# Nanobody variants against a Streptomyces peptidoglycan-binding domain protein

The target was a peptidoglycan-binding domain-containing protein from Streptomyces, and the sequence used may be a single domain of it.

Target sequence: MPGEGEEEAVTLSLGSSGPEVRELQRRLEAVWAYHGRINGRFDEEVQEAVARYQSWRYVQDDPEGVYGPTTRRLLEENTPEV

The site spanned helices and neighbouring loops, and the binder was a nanobody (VHH), numbered here sequentially rather than by an antibody scheme.

Starting binder sequence: EVQLVESGGGLVQPGGSLRLSCAASGFTLSDFIMSWVRQAPGKGLEWIGVISTSGRTKYNPSLKSLVTISRDNSKNTLYLQMNSLRAEDTATYYCARVFDFLPGTGIIEFDIWGQGTTVTVSS

The two are predicted to dock like this:
């Protein structure tokens, strides 16, 4: 059955857009990694913010500036109210 | 080699002012959230405040009127300005690089510390 932890969130990266990017932007803002607009556009500023958070937290499993499974798990754990 | 080196401590009279410096090497200071922390003799660590990558600051409410955190990116240096110093401000002062910061919950963890600089407020 799909759904028992096998439904994965989409990896987000430069050029991504939509509600998932707005959520990412809010989470990055909550940890002070991102200070731009919450506009649902994964631009270079969001890419830099993801890379910054990855550097702070020593994330090595996802490509730099790419919001993959490891980065997402760590950020979501730190921002449960977003 | 990542390093933080504090300087500027010393003896100061009550009511006086002092500016501490924290020179960073091995990384770009403005890419990280940075903090000042102090430890009075025989006491635990007390958080002073933080500065964000964009220059926003947040302070311990009990110290807010006494302190200002700033940085000079061209010198890769963090500063702590202290005013109206009191005997209770006697402590070793550390700058630290933030590993994890959750402003809403008050959790803050550091991955790089300086060696500290000692401030003594005494007549």
């Amino acid at each position: 059955m799909p759904g028992e932890g096998e439904e994965e969130a989409v990896t987000l990266s430069l050029g991504s857009s939509g509600p998932e990017v707005r959520e990412l932007q809010r989470r990055l803002e909550a940890v002070w990694a991102y200070h731009g607009r919450i506009n649902g556009r994964f631009d270079e500023e969001v890419q830099e913010a993801v890379a910054r958070y990855q550097s702070w937290r020593y994330v090595q499993d996802d490509p730099e500036g790419v919001y993959g499974p490891t980065t997402r798990r760590l950020l979501e754990e730190n921002t449960p109210e977003v | 080699e990542v390093q933080l080196v504090e300087s500027g401590g010393g003896l100061v009279q009550p009511g006086g002012s002092l500016r501490l410096s924290c020179a960073a090497s091995g990384f770009t200071l403005s890419d990280f959230i940075m903090s000042w922390v102090r430890q009075a003799p025989g006491k635990g660590l007390e958080w002073i405040g933080v500065i964000s990558t964009s220059g926003r600051t947040k302070y311990n409410p009990s110290l807010k009127s006494l302190v200002t955190i700033s940085r000079d990116n061209s010198k890769n240096t963090l500063y702590l300005q202290m005013n109206s110093l009191r005997a209770e401000d006697t402590a070793t002062y550390y700058c630290a690089r933030v590993f994890d910061f959750l402003p809403g919950t008050g959790i803050i963890e550091f991955d790089i510390w300086g060696q500290g600089t000692t401030v003594t407020v005494s007549s």

All structures and effects on binding came from computational prediction, not from measurement.

In the starting model, the target's loop residue Trp32 lay against side chains from all three of the binder's recognition loops, CDR1 to CDR3. CDR1 also met the target's helical Trp56, CDR2 reached its His35 and Arg52, and CDR3 contacted its Ala30, Arg57, Tyr58 and Asn78. Each variant was made from the best design so far, called the parent. Edits always refer to binder positions.

## The base of CDR3

R97L put leucine in place of an arginine that only grazed target Tyr58. With R97L introduced, the predicted affinity fell sharply, and the starting design remained the parent. No reliable complex was obtained, a loss that so faint a contact did not explain.

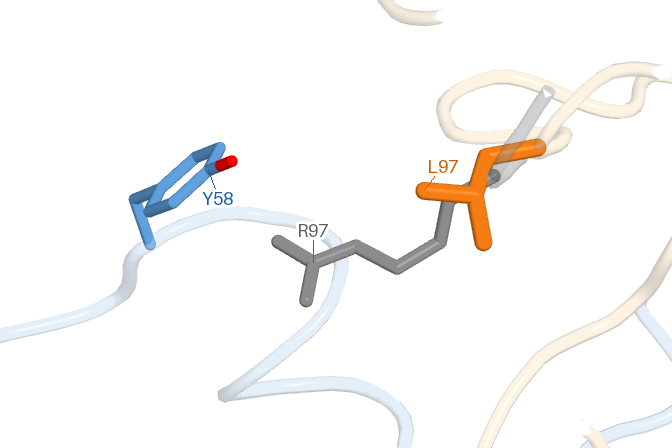
R97L beside target Tyr58, with the old side chain in gray, the new one in orange and the target in blue. Dashes in these pictures mark polar contacts in a single prediction; the text counts only contacts that most of the models share.

R97F gave the same position, at the fringe of target Tyr58, an aromatic ring. The short version: likely much worse binding, so the edit was dropped. This variant also had no dependable placement. Since both aliphatic and aromatic replacements failed, arginine's charge or hydrogen bonding may have mattered, perhaps by supporting the shape of CDR3.

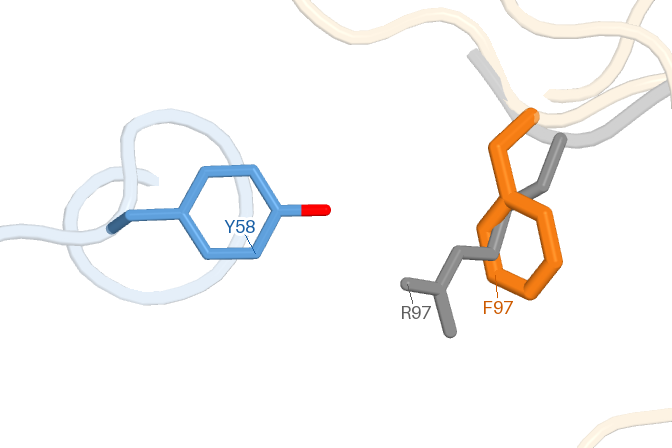
R97F beside target Tyr58.

## CDR2 and CDR3 around target Trp32

K58R in CDR2 and F101P in CDR3 together changed residues that rested against target Trp32. Relative to the parent, the pair greatly weakened the modelled association and was not kept. The binding geometry became uncertain. Proline removes an aromatic surface and restricts the backbone, while arginine has a broader charged end than lysine, and either change could have been responsible.

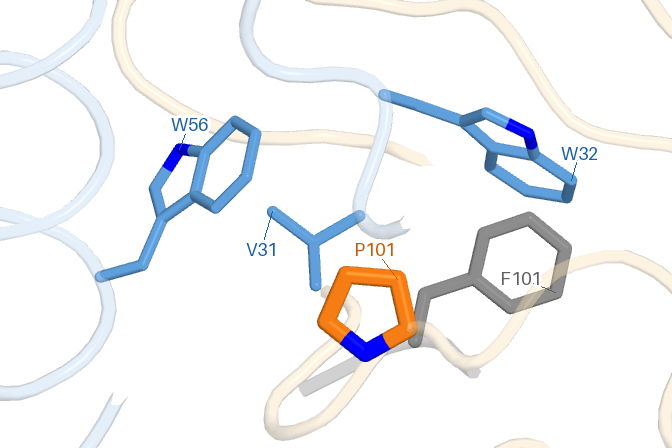
F101P with target Val31, Trp32 and Trp56.

S52Q lengthened a small CDR2 side chain lying against target Trp32. With glutamine there, the computed affinity dropped steeply, and the parent stood. No trustworthy arrangement emerged, possibly because the space beside the indole ring was too tight for glutamine.

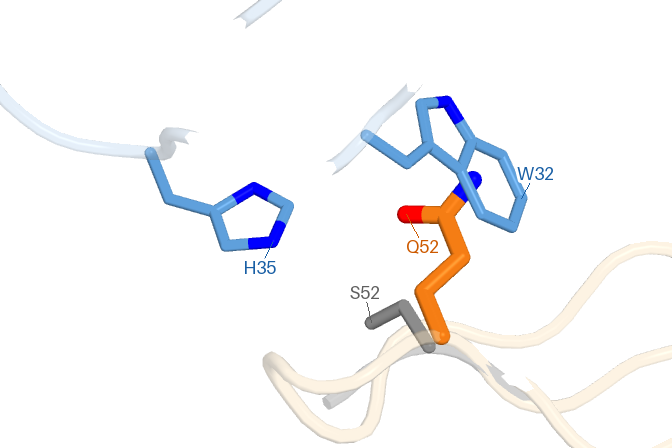
S52Q laid onto the parent's pose, with target Trp32 and His35.

R56D reversed the charge of a CDR2 residue that brushed target Trp32, and the accompanying P103S replaced a CDR3 proline that sat against target Ala30 and Trp32. In short, much better binding was likely, and this variant became the parent.

Binder Asp56 still only brushed target Trp32. Binder Ser103 stayed against that ring and formed hydrogen bonds to the backbone of target Ala30, including one from its own backbone. Binder Leu102 also shifted from target Asn78 to Ala30. Proline has no amide hydrogen to donate, whereas serine offers both that and a hydroxyl, which plausibly helped. The edits were never separated, however, so neither could take the credit.

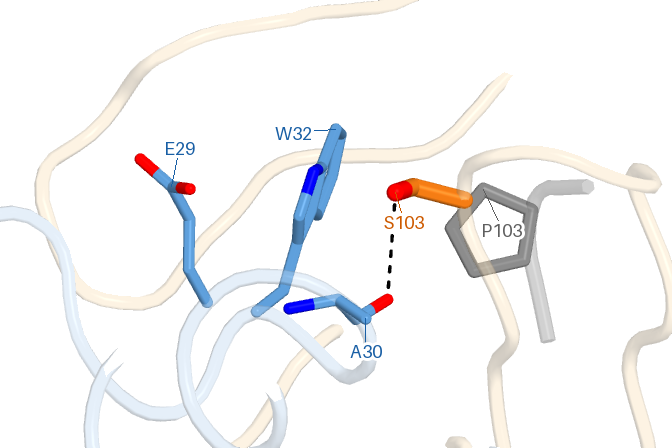
P103S with target Glu29, Ala30 and Trp32.

F101A trimmed the CDR3 phenylalanine against target Trp32 to a methyl group. Compared with the new parent, it severely weakened the predicted association and was discarded. The binder could not be placed reliably. This single edit suggested that the ring was an important partner for the tryptophan, consistent with the earlier variant containing F101P.

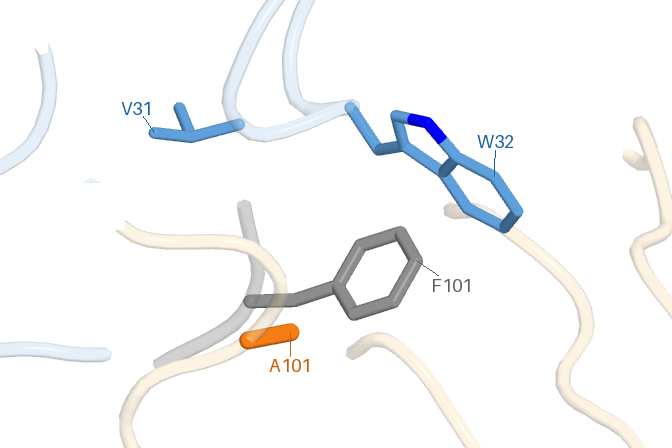
F101A with target Val31 and Trp32.

S52L and T53E altered adjacent CDR2 residues: the serine against target Trp32, and a threonine that by then only skimmed target His35, Arg52 and Trp56. With both introduced, the expected affinity fell a long way, and neither was retained. There was no credible complex in which to look for a salt bridge from the glutamate to target Arg52. Crowding at binder position 52 would fit the S52Q result, although the new charge may also have contributed.

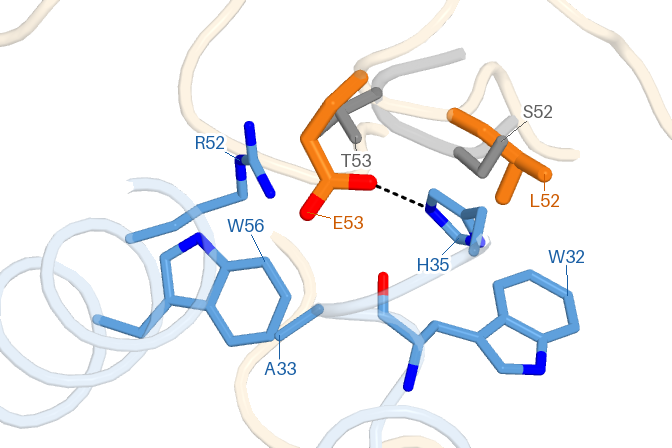
S52L and T53E with target Trp32, Ala33, His35, Arg52 and Trp56.

## The target surface from Trp32 to Tyr58

T53F placed an aromatic ring where threonine had skimmed target His35, Arg52 and Trp56. The short version for T53F: likely better binding, and the edit was carried forward. Binder Phe53 packed against those residues and against target Ala33. The ring probably filled space between the target's loop and helix, where histidine, tryptophan and arginine all offer flat surfaces.

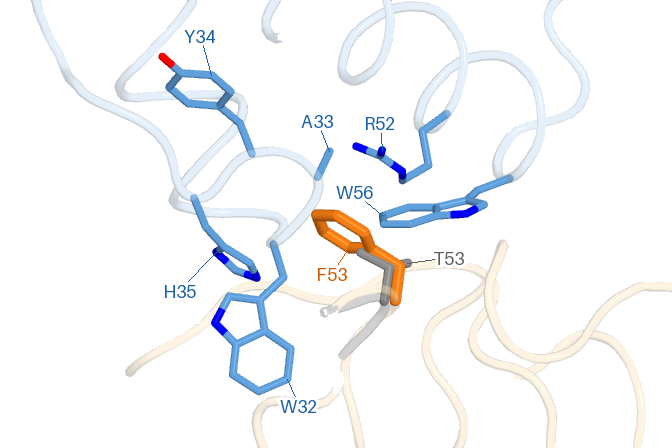
T53F with target residues including Ala33, His35, Arg52 and Trp56.

F99L exchanged a CDR3 ring lying on target Arg57 and Tyr58 for a smaller hydrophobic side chain. Relative to the parent, it left the modelled association about the same, and phenylalanine stayed. Binder Leu99 kept contact with target Arg57 but not Tyr58. Elsewhere, binder Ser103 gained packing against target Trp32, while binder Asp100 lost its packing against target Arg57. Aromatic character seemed dispensable at position 99.

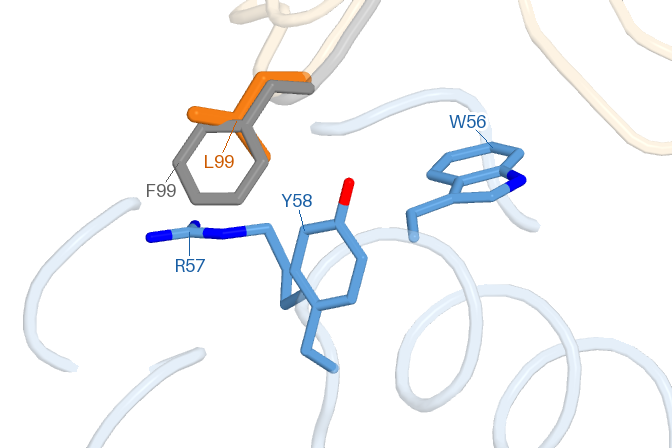
F99L with target Trp56, Arg57 and Tyr58.

F53R substituted arginine for the ring seated among target Ala33, His35, Arg52 and Trp56. With this edit, the predicted affinity plunged, and the parent was unchanged. No convincing bound structure resulted. A positive charge near target Arg52 may have been repelled, or been costly to bury.

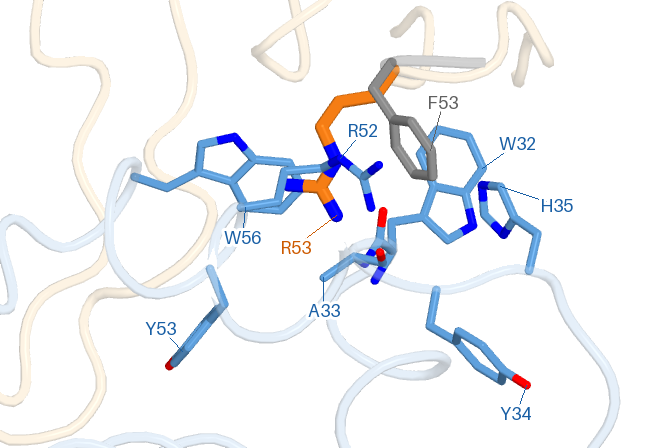
F53R laid onto the parent's pose, with target residues including Ala33, His35, Arg52 and Trp56.

D111M replaced the CDR3 aspartate that hydrogen-bonded to target Tyr58. In brief, binding was likely much worse, and aspartate was kept. Methionine hardly reached the tyrosine, and added packing of binder Ser103 against target Trp32 did not compensate. A carboxylate is a good acceptor for a tyrosine hydroxyl, so losing that bond was a likely cause.

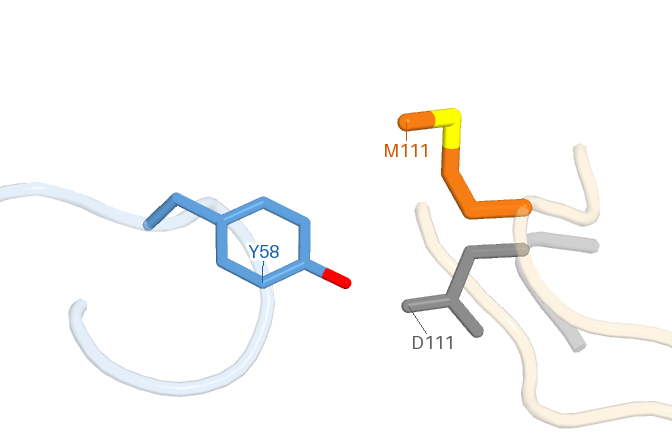
D111M beside target Tyr58.

V50W put the largest side chain in place of a compact CDR2 valine touching target Trp32. Against the parent, it greatly weakened the computed association and was set aside. The binder's position was left unresolved. Other binder residues already surrounded the target's tryptophan, so another indole probably had no room.

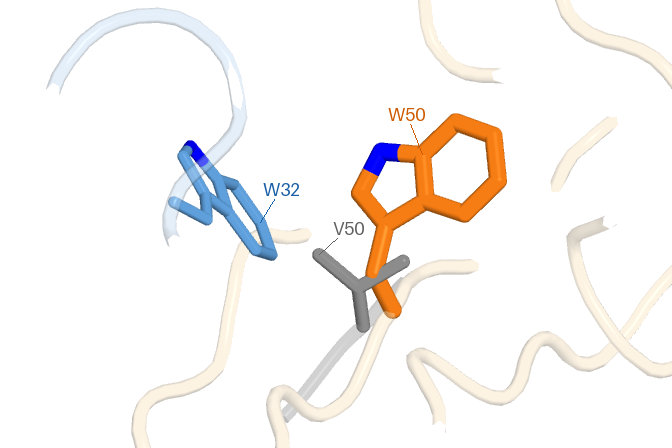
V50W beside target Trp32.

F53S swapped the ring contacting target Ala33, His35, Arg52 and Trp56 for a small polar group. With serine introduced, the modelled affinity fell heavily, so Phe53 remained. Serine made only glancing contact with target Arg52 and Trp56, supporting the inference that this position benefited from nonpolar bulk.

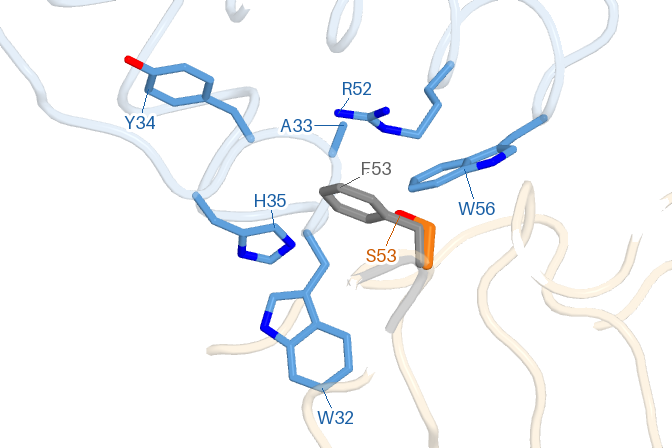
F53S with target residues including Ala33, His35, Arg52 and Trp56.

## CDR3 near target Arg57 and Asn78

D100F replaced an aspartate that lay against target Arg57 and formed a salt bridge with it. The short version: likely better binding, and this variant became the parent. The salt bridge was gone, but binder Phe100 rested against target Val31, Arg57 and Asn78, and binder Leu102 gained contact with target Thr79 and Pro80. The salt bridge may not have repaid the cost of drawing a carboxylate out of water, or the broader packing may have helped.

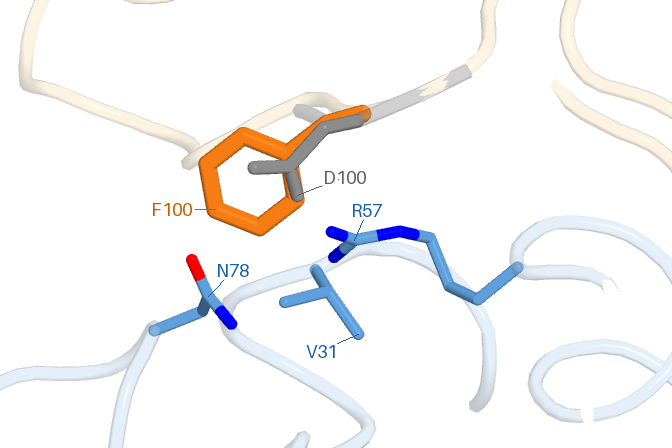
D100F with target Val31, Arg57 and Asn78.

F100S then took that ring away from target Val31, Arg57 and Asn78. Relative to the parent, it did not appreciably alter the predicted association, and Phe100 was retained. Binder Ser100 hydrogen-bonded to target Asn78. Binder Leu102 lost target Thr79 and Pro80, while binder Ser103 gained a hydrogen bond to the target's Ala30 backbone and packing against its Trp32. Because such different neutral residues performed alike, the earlier gain may have owed more to removing aspartate than to adding a ring.

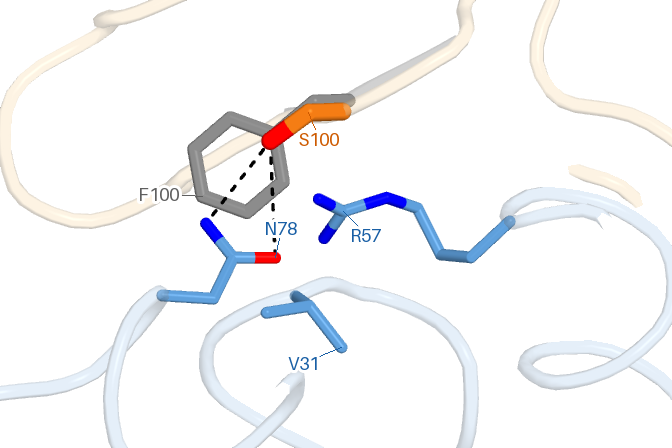
F100S with target Val31, Arg57 and Asn78.

## The binder loops around target Trp56

I33F enlarged a CDR1 residue touching target Trp32 and Trp56, while F99I replaced the CDR3 ring on target Arg57 and Tyr58. With the pair introduced, the expected affinity dropped sharply, and both edits were discarded. No well-defined complex was predicted. The tolerance for leucine at binder position 99 pointed toward crowding at position 33, but isoleucine branches closer to the backbone and could have done harm itself.

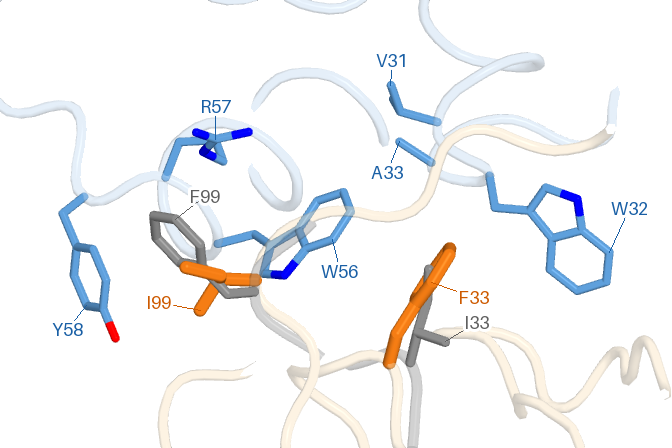
I33F and F99I with target residues including Trp32, Trp56, Arg57 and Tyr58.

D31E extended by one carbon a CDR1 residue whose backbone hydrogen-bonded to target Trp56. In short, there was likely no real change, and the parent stood. Binder Glu31 made the same bond, presumably because a backbone interaction depends little on side-chain length.

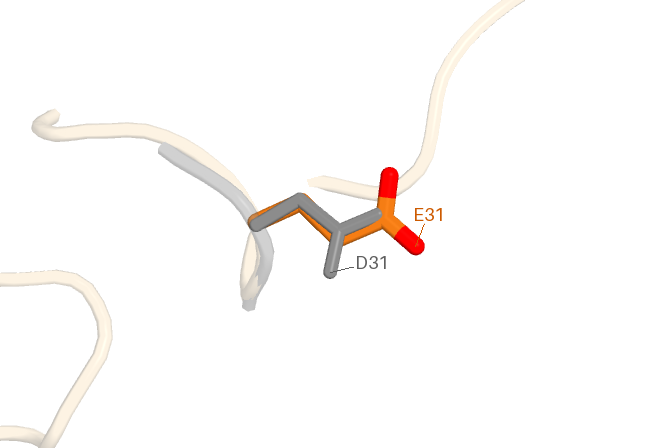
D31E, with no target residue near enough to be drawn.

F53P put proline in place of the phenylalanine among target Ala33, His35, Arg52 and Trp56. Relative to the parent, it weakened the computed association and was not adopted. Proline kept the packing against target Arg52 and Trp56, and binder Asp56 gained a hydrogen bond to target His35. The smaller ring no longer covered target Ala33 and His35, which probably accounted for the decline.

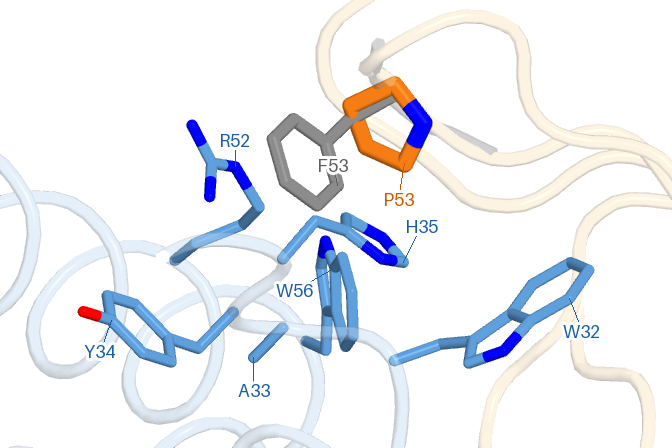
F53P with target residues including Ala33, His35, Arg52 and Trp56.

## The whole interface

The best design carried R56D, P103S, T53F and D100F. It was predicted to bind far better than the start, and its interface was modelled with confidence.

Final binder sequence: EVQLVESGGGLVQPGGSLRLSCAASGFTLSDFIMSWVRQAPGKGLEWIGVISFSGDTKYNPSLKSLVTISRDNSKNTLYLQMNSLRAEDTATYYCARVFFFLSGTGIIEFDIWGQGTTVTVSS

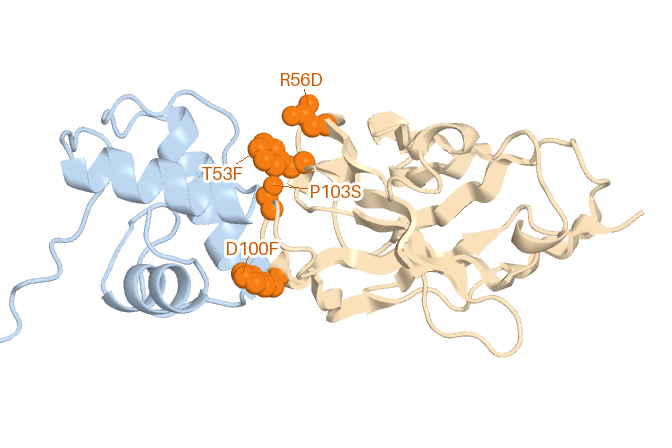
The final complex, with the target in pale blue, the binder in pale orange and side chains that differ from the start as orange spheres.

The predictions favored a close fit around target Trp32, made by binder Ile33, Val50, Ser52, Lys58 and Phe101, with compact side chains at positions 50 and 52 and a ring at 101. They favored phenylalanine at binder position 53, bridging target Ala33 and His35 to Arg52 and Trp56. At target Tyr58 they preferred polar partners, binder Arg97 and Asp111, both of which hydrogen-bonded to it in the final model. Binder Asp56 and Ser103 were favored as a pair, with the serine bonding backbone to backbone with target Ala30.

There was more freedom elsewhere in the binder: position 31 accepted either acidic residue, 99 accepted phenylalanine or leucine, and 100 did about as well with serine as with the phenylalanine that displaced aspartate. The predictions argued against enlarging positions 50 or 52, removing the ring at 101, putting arginine, serine or proline at 53, making 97 or 111 hydrophobic, and combining I33F with F99I.